# Mutating a nanobody against a KEOPS complex Pcc1-like subunit

The target was a KEOPS complex Pcc1-like subunit.

Target sequence: MTEIAVEYAAGNRLRSEAETARRLIDAYLGDRPDVDRVTLSPSGESVFCVSVEGDRIWCTDTREWIDSMEAVTAARRRLSELS

Starting nanobody, numbered sequentially along the chain: QVQLVESGGGLVQTGGSLRLSCAASGRTDGTVVVGWFRQAPGKEREFVSSIFLLFGDTFYANSVKGRFTISRDNAKNTVYLQMNSLKAEDTAVYYCAALSAGGGPSSDPEGYKYWGQGTQVTVSS

All structures and changes in binding described here are computational predictions rather than experimental observations.

## 1. Phe52Leu

Phe52Leu, in CDR2 of the binder, was expected to hurt binding severely. In the starting design, which served as the template, the phenylalanine lay against target Asp31, Arg32 and Pro33, consecutive residues of a loop. With leucine, the model could not place the binder reliably, so there were no new contacts to read.

Leucine is hydrophobic too, but it is smaller and branched. A flat ring can spread across a proline and the aliphatic parts of charged side chains, and the loss of that broad face may have been the cost.

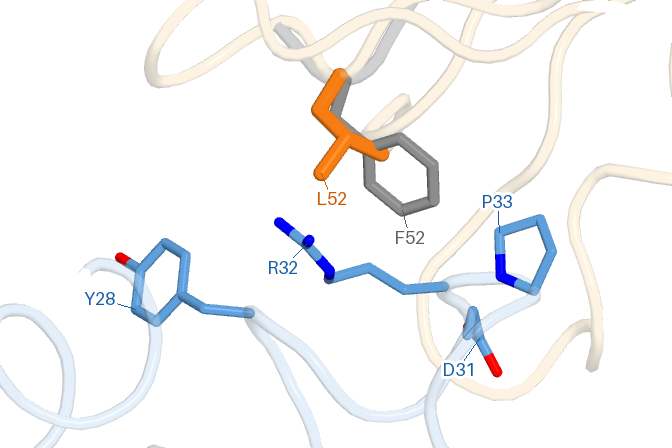
Phe52Leu laid onto the template's pose near target Tyr28, Asp31, Arg32 and Pro33, with the old side chain in gray, the new one in orange and target residues in blue. These views use one predicted model apiece and draw its polar contacts as dashes; the discussion ignores those that don't recur across predictions.

## 2. Leu53Trp

A large loss of binding was expected from Leu53Trp, at the next position in CDR2. The leucine had made no consistent contact with the target, and the tryptophan variant had no dependable binding pose.

Direct contacts did not explain this result. However, position 53 sat between binder Phe52 and Leu54, which rested on the target loop and on target Tyr28, respectively. A bulky indole may have disturbed the way CDR2 presented these neighbors. A residue can matter to an interface without touching it.

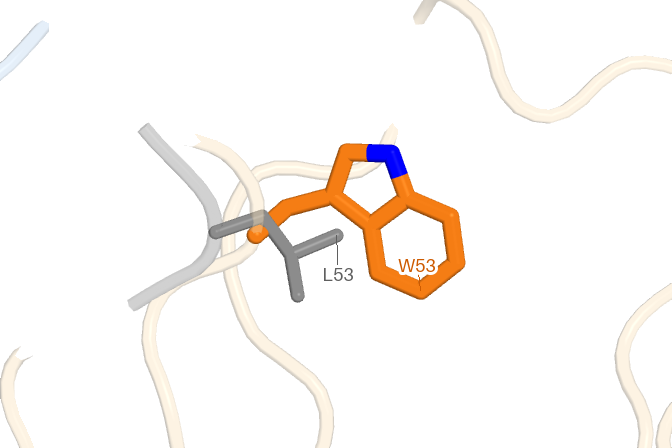
Leu53Trp laid onto the template's pose, with no target residue near enough to be drawn.

## 3. Phe52His

Phe52His was also expected to hurt binding badly. The template's phenylalanine covered target Asp31, Arg32 and Pro33, whereas histidine left the arrangement of the complex uncertain.

Histidine keeps a flat aromatic ring, but one that is smaller and far more polar. Leucine had kept the hydrophobicity without the ring. Together, these variants suggested that the site needed the combination phenylalanine offers: a broad, flat and nonpolar surface.

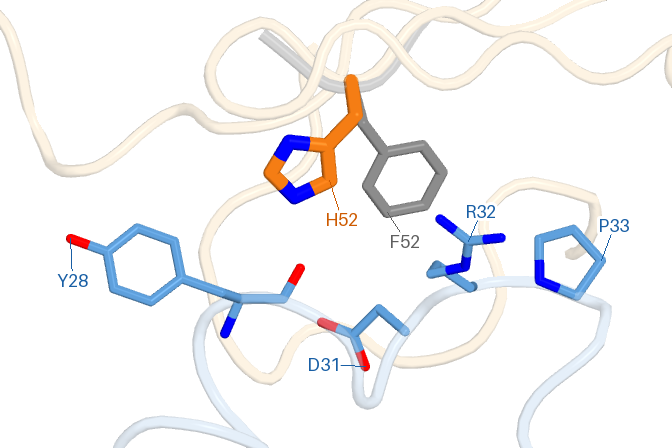
Phe52His laid onto the template's pose, beside target Tyr28, Asp31, Arg32 and Pro33.

## 4. Phe55Trp

Enlarging another CDR2 ring through Phe55Trp was expected to hurt a great deal. Binder Phe55 had nestled against Val72 and Arg76 on a target helix, with a backbone hydrogen bond to Arg76. No trustworthy pose emerged for the tryptophan variant.

Valine and the aliphatic stem of arginine make good partners for a nonpolar ring. Tryptophan could in principle offer them more surface, but its fused rings need more room and carry a polar NH. The patch may already have been well filled by phenylalanine.

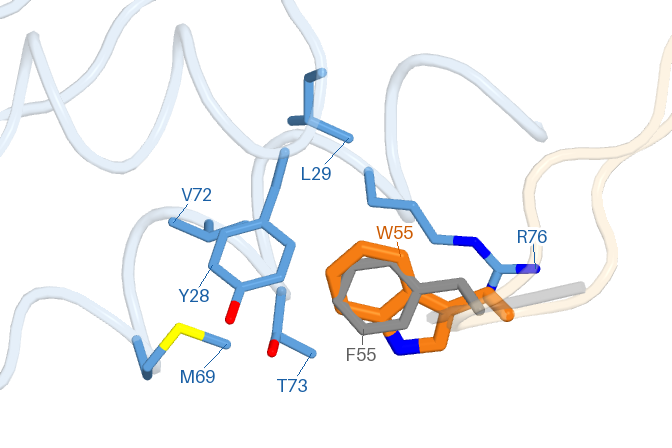
Phe55Trp with target Tyr28, Leu29, Met69, Val72, Thr73 and Arg76.

## 5. Gly103Tyr

In CDR3, Gly103Tyr was expected to hurt binding sharply. Binder Gly103, the middle of a run of glycines, had formed a hydrogen bond from its backbone to target Asp31. Once it became tyrosine, the model no longer settled on a convincing complex.

Glycine can adopt backbone angles that are costly for other residues, and it lets the main chain approach a partner closely. A large aromatic side chain probably interfered with the turn that CDR3 made around the aspartate.

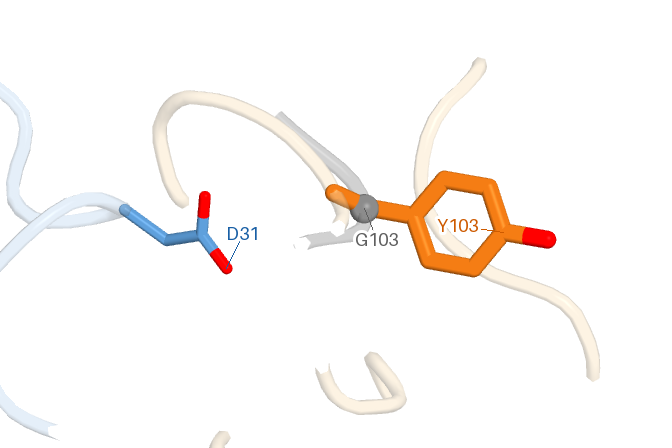
Gly103Tyr laid onto the template's pose, next to target Asp31.

## 6. Gly104Leu

The neighboring mutation, Gly104Leu, was likewise expected to do heavy damage to binding. Binder Gly104 had also used its backbone to hydrogen-bond with target Asp31, and the leucine variant could not be positioned with confidence.

Leucine brings bulk and restricts the backbone while offering nothing to a carboxylate. Along with the result at position 103, this suggested that the stretch was useful for its main-chain shape and had little tolerance for large side chains.

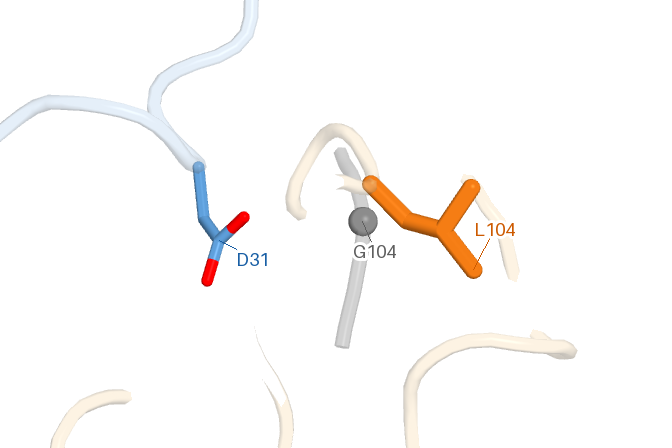
Gly104Leu laid onto the template's pose, next to target Asp31.

## 7. Leu99Lys

Leu99Lys, near the beginning of CDR3, was expected to help binding greatly. The leucine had only grazed target Asp31, while the lysine formed a salt bridge with it. At the same time, binder Gly103 and Gly104 lost their backbone hydrogen bonds to that aspartate.

An aspartate enclosed by an interface gives up contact with water and needs polar partners in return. Leucine cannot provide that, but lysine has a long, flexible chain ending in a positive charge. The salt bridge apparently more than repaid the lost hydrogen bonds, which also hinted that the glycines had mattered more for their shape than for those particular bonds. This variant became the template.

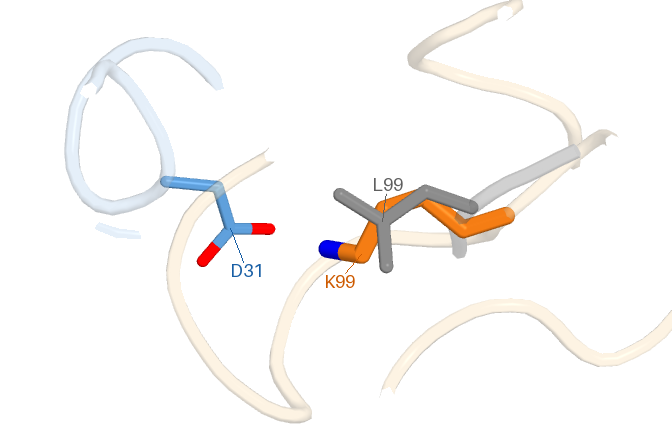
Leu99Lys and target Asp31.

## 8. Ser107Thr

Added to the Lys99 template, Ser107Thr was expected to help further. The serine, farther along CDR3, had no lasting contact with the target, but the threonine leaned against target Pro33.

Threonine keeps the hydroxyl of serine and adds a methyl group. That modest addition probably reached the nonpolar proline ring, already flanked by binder Phe52 and Phe59, without crowding its surroundings. The template now carried Leu99Lys/Ser107Thr.

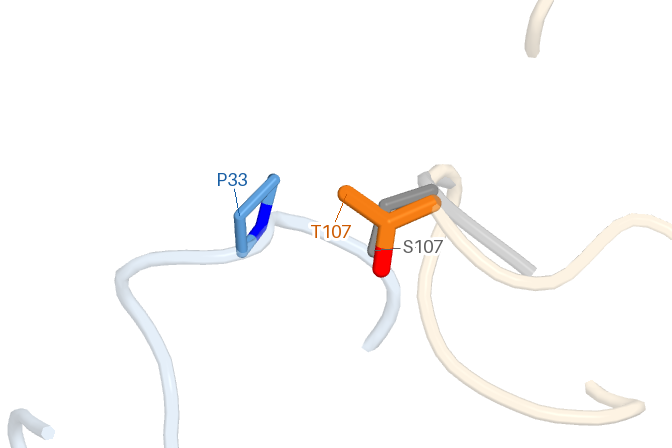
Ser107Thr and target Pro33.

## 9. Phe59Tyr

Back in CDR2, Phe59Tyr was expected to hurt binding substantially. Binder Phe59 had stretched across target Arg32, Pro33 and Asp34. Tyrosine preserved that packing and added hydrogen bonds to Arg32 and Asp34.

The contacts alone did not account for the loss, since on paper they looked richer. One possibility was that tucking a hydroxyl into the interface cost more in lost hydration, or in small shifts of the charged side chains, than the new bonds returned. An added hydrogen bond is not necessarily a net gain. The template kept its phenylalanine.

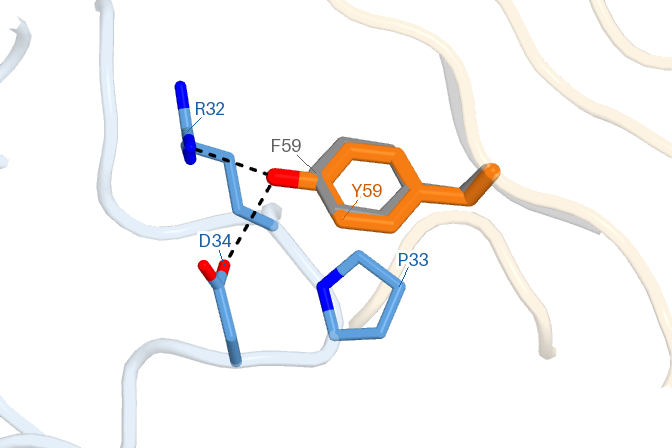
Phe59Tyr with target Arg32, Pro33 and Asp34.

## 10. Ser106Asn

Binding was expected to suffer badly from Ser106Asn. In the template, this CDR3 serine shared a main-chain hydrogen bond with the backbone of target Asp31. With asparagine, the binder's placement became unreliable.

Asparagine has the same backbone groups, so it could in principle have made the same bond. Such bonds require the two chains to come close, however, and the larger amide side chain may have prevented that approach or altered the local shape of the loop.

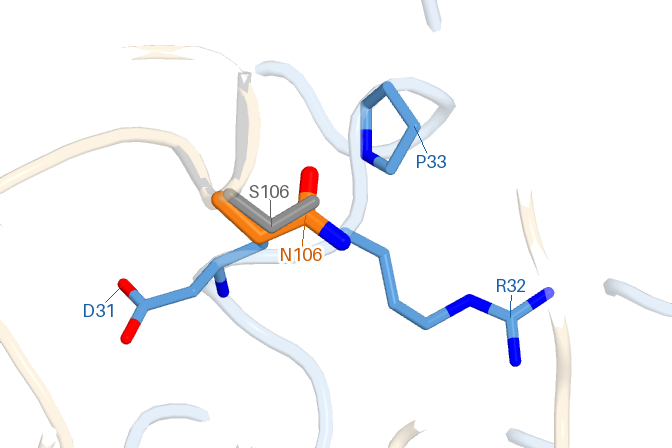
Ser106Asn with target Asp31, Arg32 and Pro33.

## 11. Ser106Lys

Ser106Lys was expected to hurt severely as well. Where serine had paired its backbone with that of target Asp31, lysine yielded no credible pose.

A positive charge near this aspartate had been favorable at binder position 99, but Lys99 was already supplying it, and the contact at position 106 was with the main chain. The poor showing of both neutral asparagine and charged lysine pointed to size, or to a specific need for serine, as the likelier constraint.

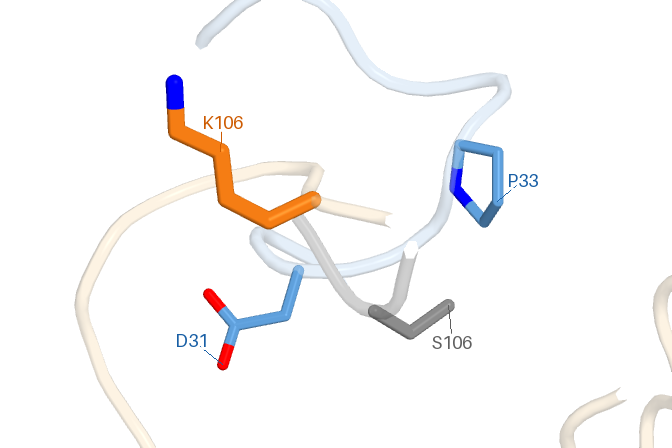
Ser106Lys laid onto the template's pose, near target Asp31 and Pro33.

## 12. Phe59Val

Shrinking the CDR2 side chain with Phe59Val was expected to hurt binding by a wide margin. Phenylalanine had spanned target Arg32, Pro33 and Asp34, but valine reached only Pro33. Binder Phe52 also lost its contact with that proline.

Valine was probably too short to cover the loop, and the effect on Phe52 suggested that the two rings supported a shared fit. Since tyrosine had also fared poorly, position 59 appeared to need the reach of a ring without a polar tip.

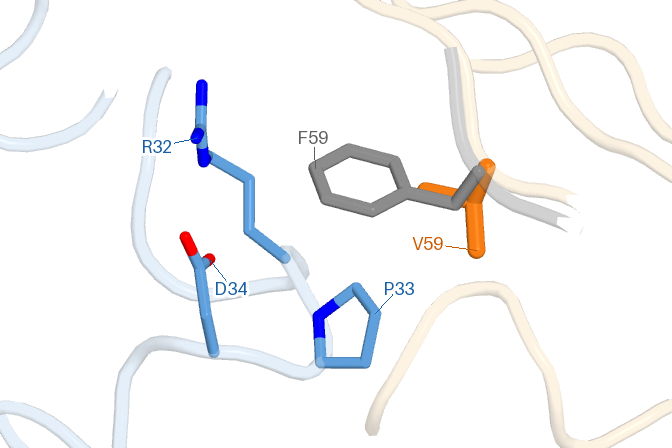
Phe59Val with target Arg32, Pro33 and Asp34.

## 13. Ala101Gly

Ala101Gly, in CDR3, was expected to leave binding about the same. The alanine had sat against target Ala27, while the glycine only brushed Ala27 and Asp31.

Removing the methyl group thinned a small nonpolar contact, which apparently contributed little or was offset by added backbone freedom. With no clear advantage to glycine, alanine stayed in the template.

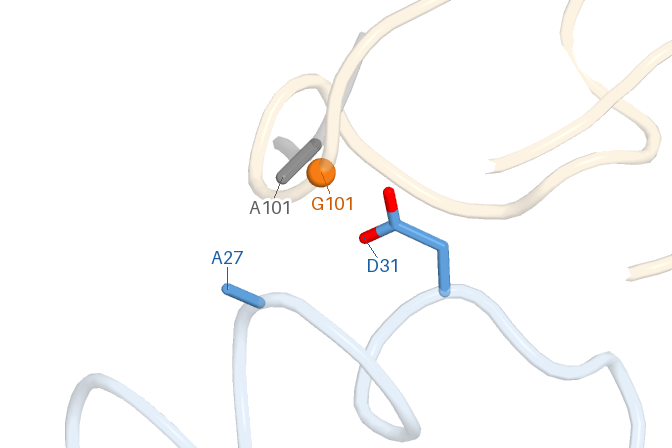
Ala101Gly with target Ala27 and Asp31.

## 14. Val32His

In CDR1 of the binder, Val32His was expected to hurt, though less than the other losing mutations. The valine had made only glancing contact with target Ala27. Histidine formed hydrogen bonds to the backbone of target Ala27 and Tyr28 and rested against Tyr28.

Again the added contacts did not explain the outcome. Burying a polar ring carries a desolvation cost, and its bulk may have unsettled the nearby contact between binder Leu54 and target Tyr28. Valine was retained.

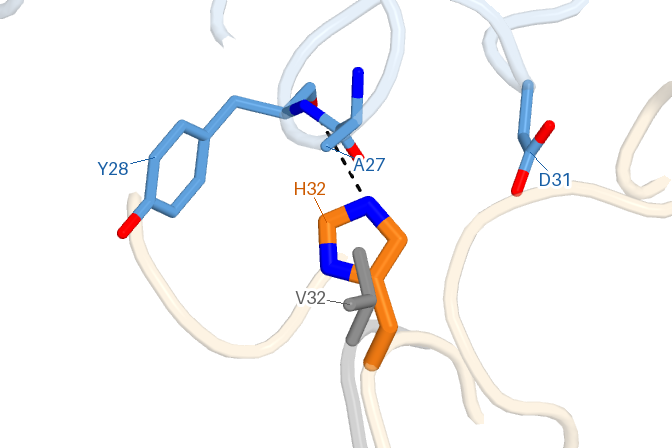
Val32His with target Ala27, Tyr28 and Asp31.

## 15. Asp57Val

A steep drop in binding was expected for Asp57Val. This CDR2 aspartate had lain against target Arg32 and formed salt bridges with both Arg32 and Arg76, linking the target's loop and helix. The valine variant gave no well-defined complex.

Neighboring arginines create a positive patch well suited to a carboxylate. Valine is similar to aspartate in size but has neither charge nor hydrogen-bond acceptors on its side chain, so it most likely left the arginines without a partner.

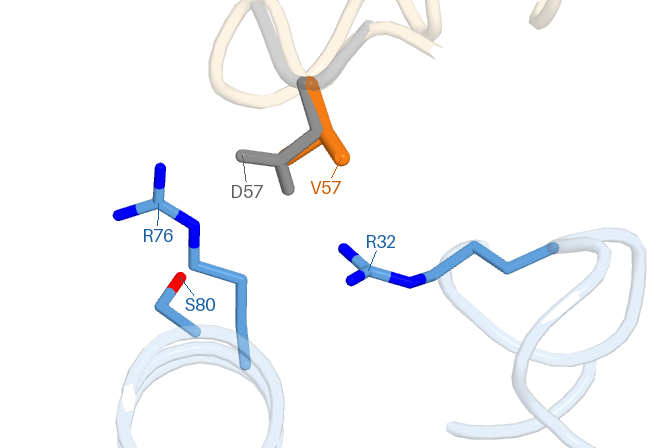
Asp57Val laid onto the template's pose, with target Arg32, Arg76 and Ser80.

## 16. Phe55Arg

Phe55Arg was expected to hurt binding heavily. In the current template, binder Phe55 fitted against target Leu29, Val72 and Arg76. With arginine in its place, the model could not establish a reliable pose.

The mutation put a positive charge on a largely nonpolar patch and beside the target's own Arg76, an unfavorable pairing on both grounds. Uncharged tryptophan had also done poorly, so the site seemed to select for phenylalanine's size and shape as well as its hydrophobicity.

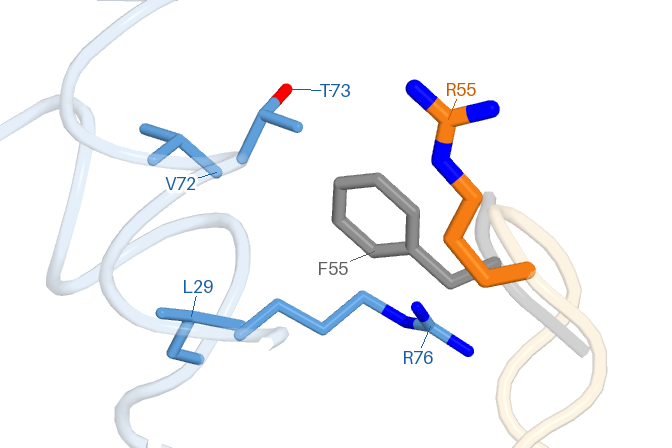
Phe55Arg with target Leu29, Val72, Thr73 and Arg76.

## What the predictions favor

The best design overall was the Leu99Lys/Ser107Thr nanobody, which had a confidently modelled interface and was predicted to bind far better than the starting design.

Final sequence: QVQLVESGGGLVQTGGSLRLSCAASGRTDGTVVVGWFRQAPGKEREFVSSIFLLFGDTFYANSVKGRFTISRDNAKNTVYLQMNSLKAEDTAVYYCAAKSAGGGPSTDPEGYKYWGQGTQVTVSS

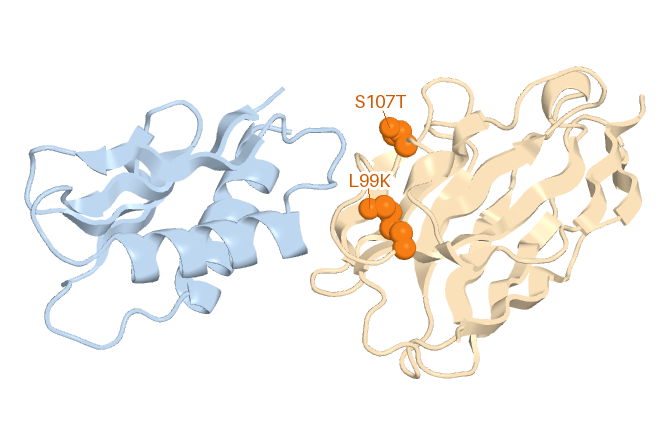
The whole final complex, with the target in pale blue, the binder in pale orange and the side chains that differ from the start as orange spheres.

The predictions favored a binder that gripped the target loop from Asp31 to Asp34 and matched the charges there. Target Asp31 was best served by a positive side chain at binder Lys99, together with backbone hydrogen bonds from binder Gly102 and Ser106. Target Arg32 and Arg76 called for a negative partner, supplied by binder Asp57.

Around these charges, the favored packing came from phenylalanines at binder positions 52 and 59 over the loop and at position 55 against target Leu29, Val72 and Arg76. Binder Thr107 added a compact contact with target Pro33. Binder Leu54 met target Tyr28 but was never varied, and position 101 accepted alanine or glycine beside target Ala27.

The predictions argued against making those phenylalanines smaller, larger or more polar, against removing the charge at position 57, and against adding bulk at binder positions 53, 103, 104 or 106. Polar rings introduced at binder positions 32 and 59 were also disfavored, even though they made new hydrogen bonds.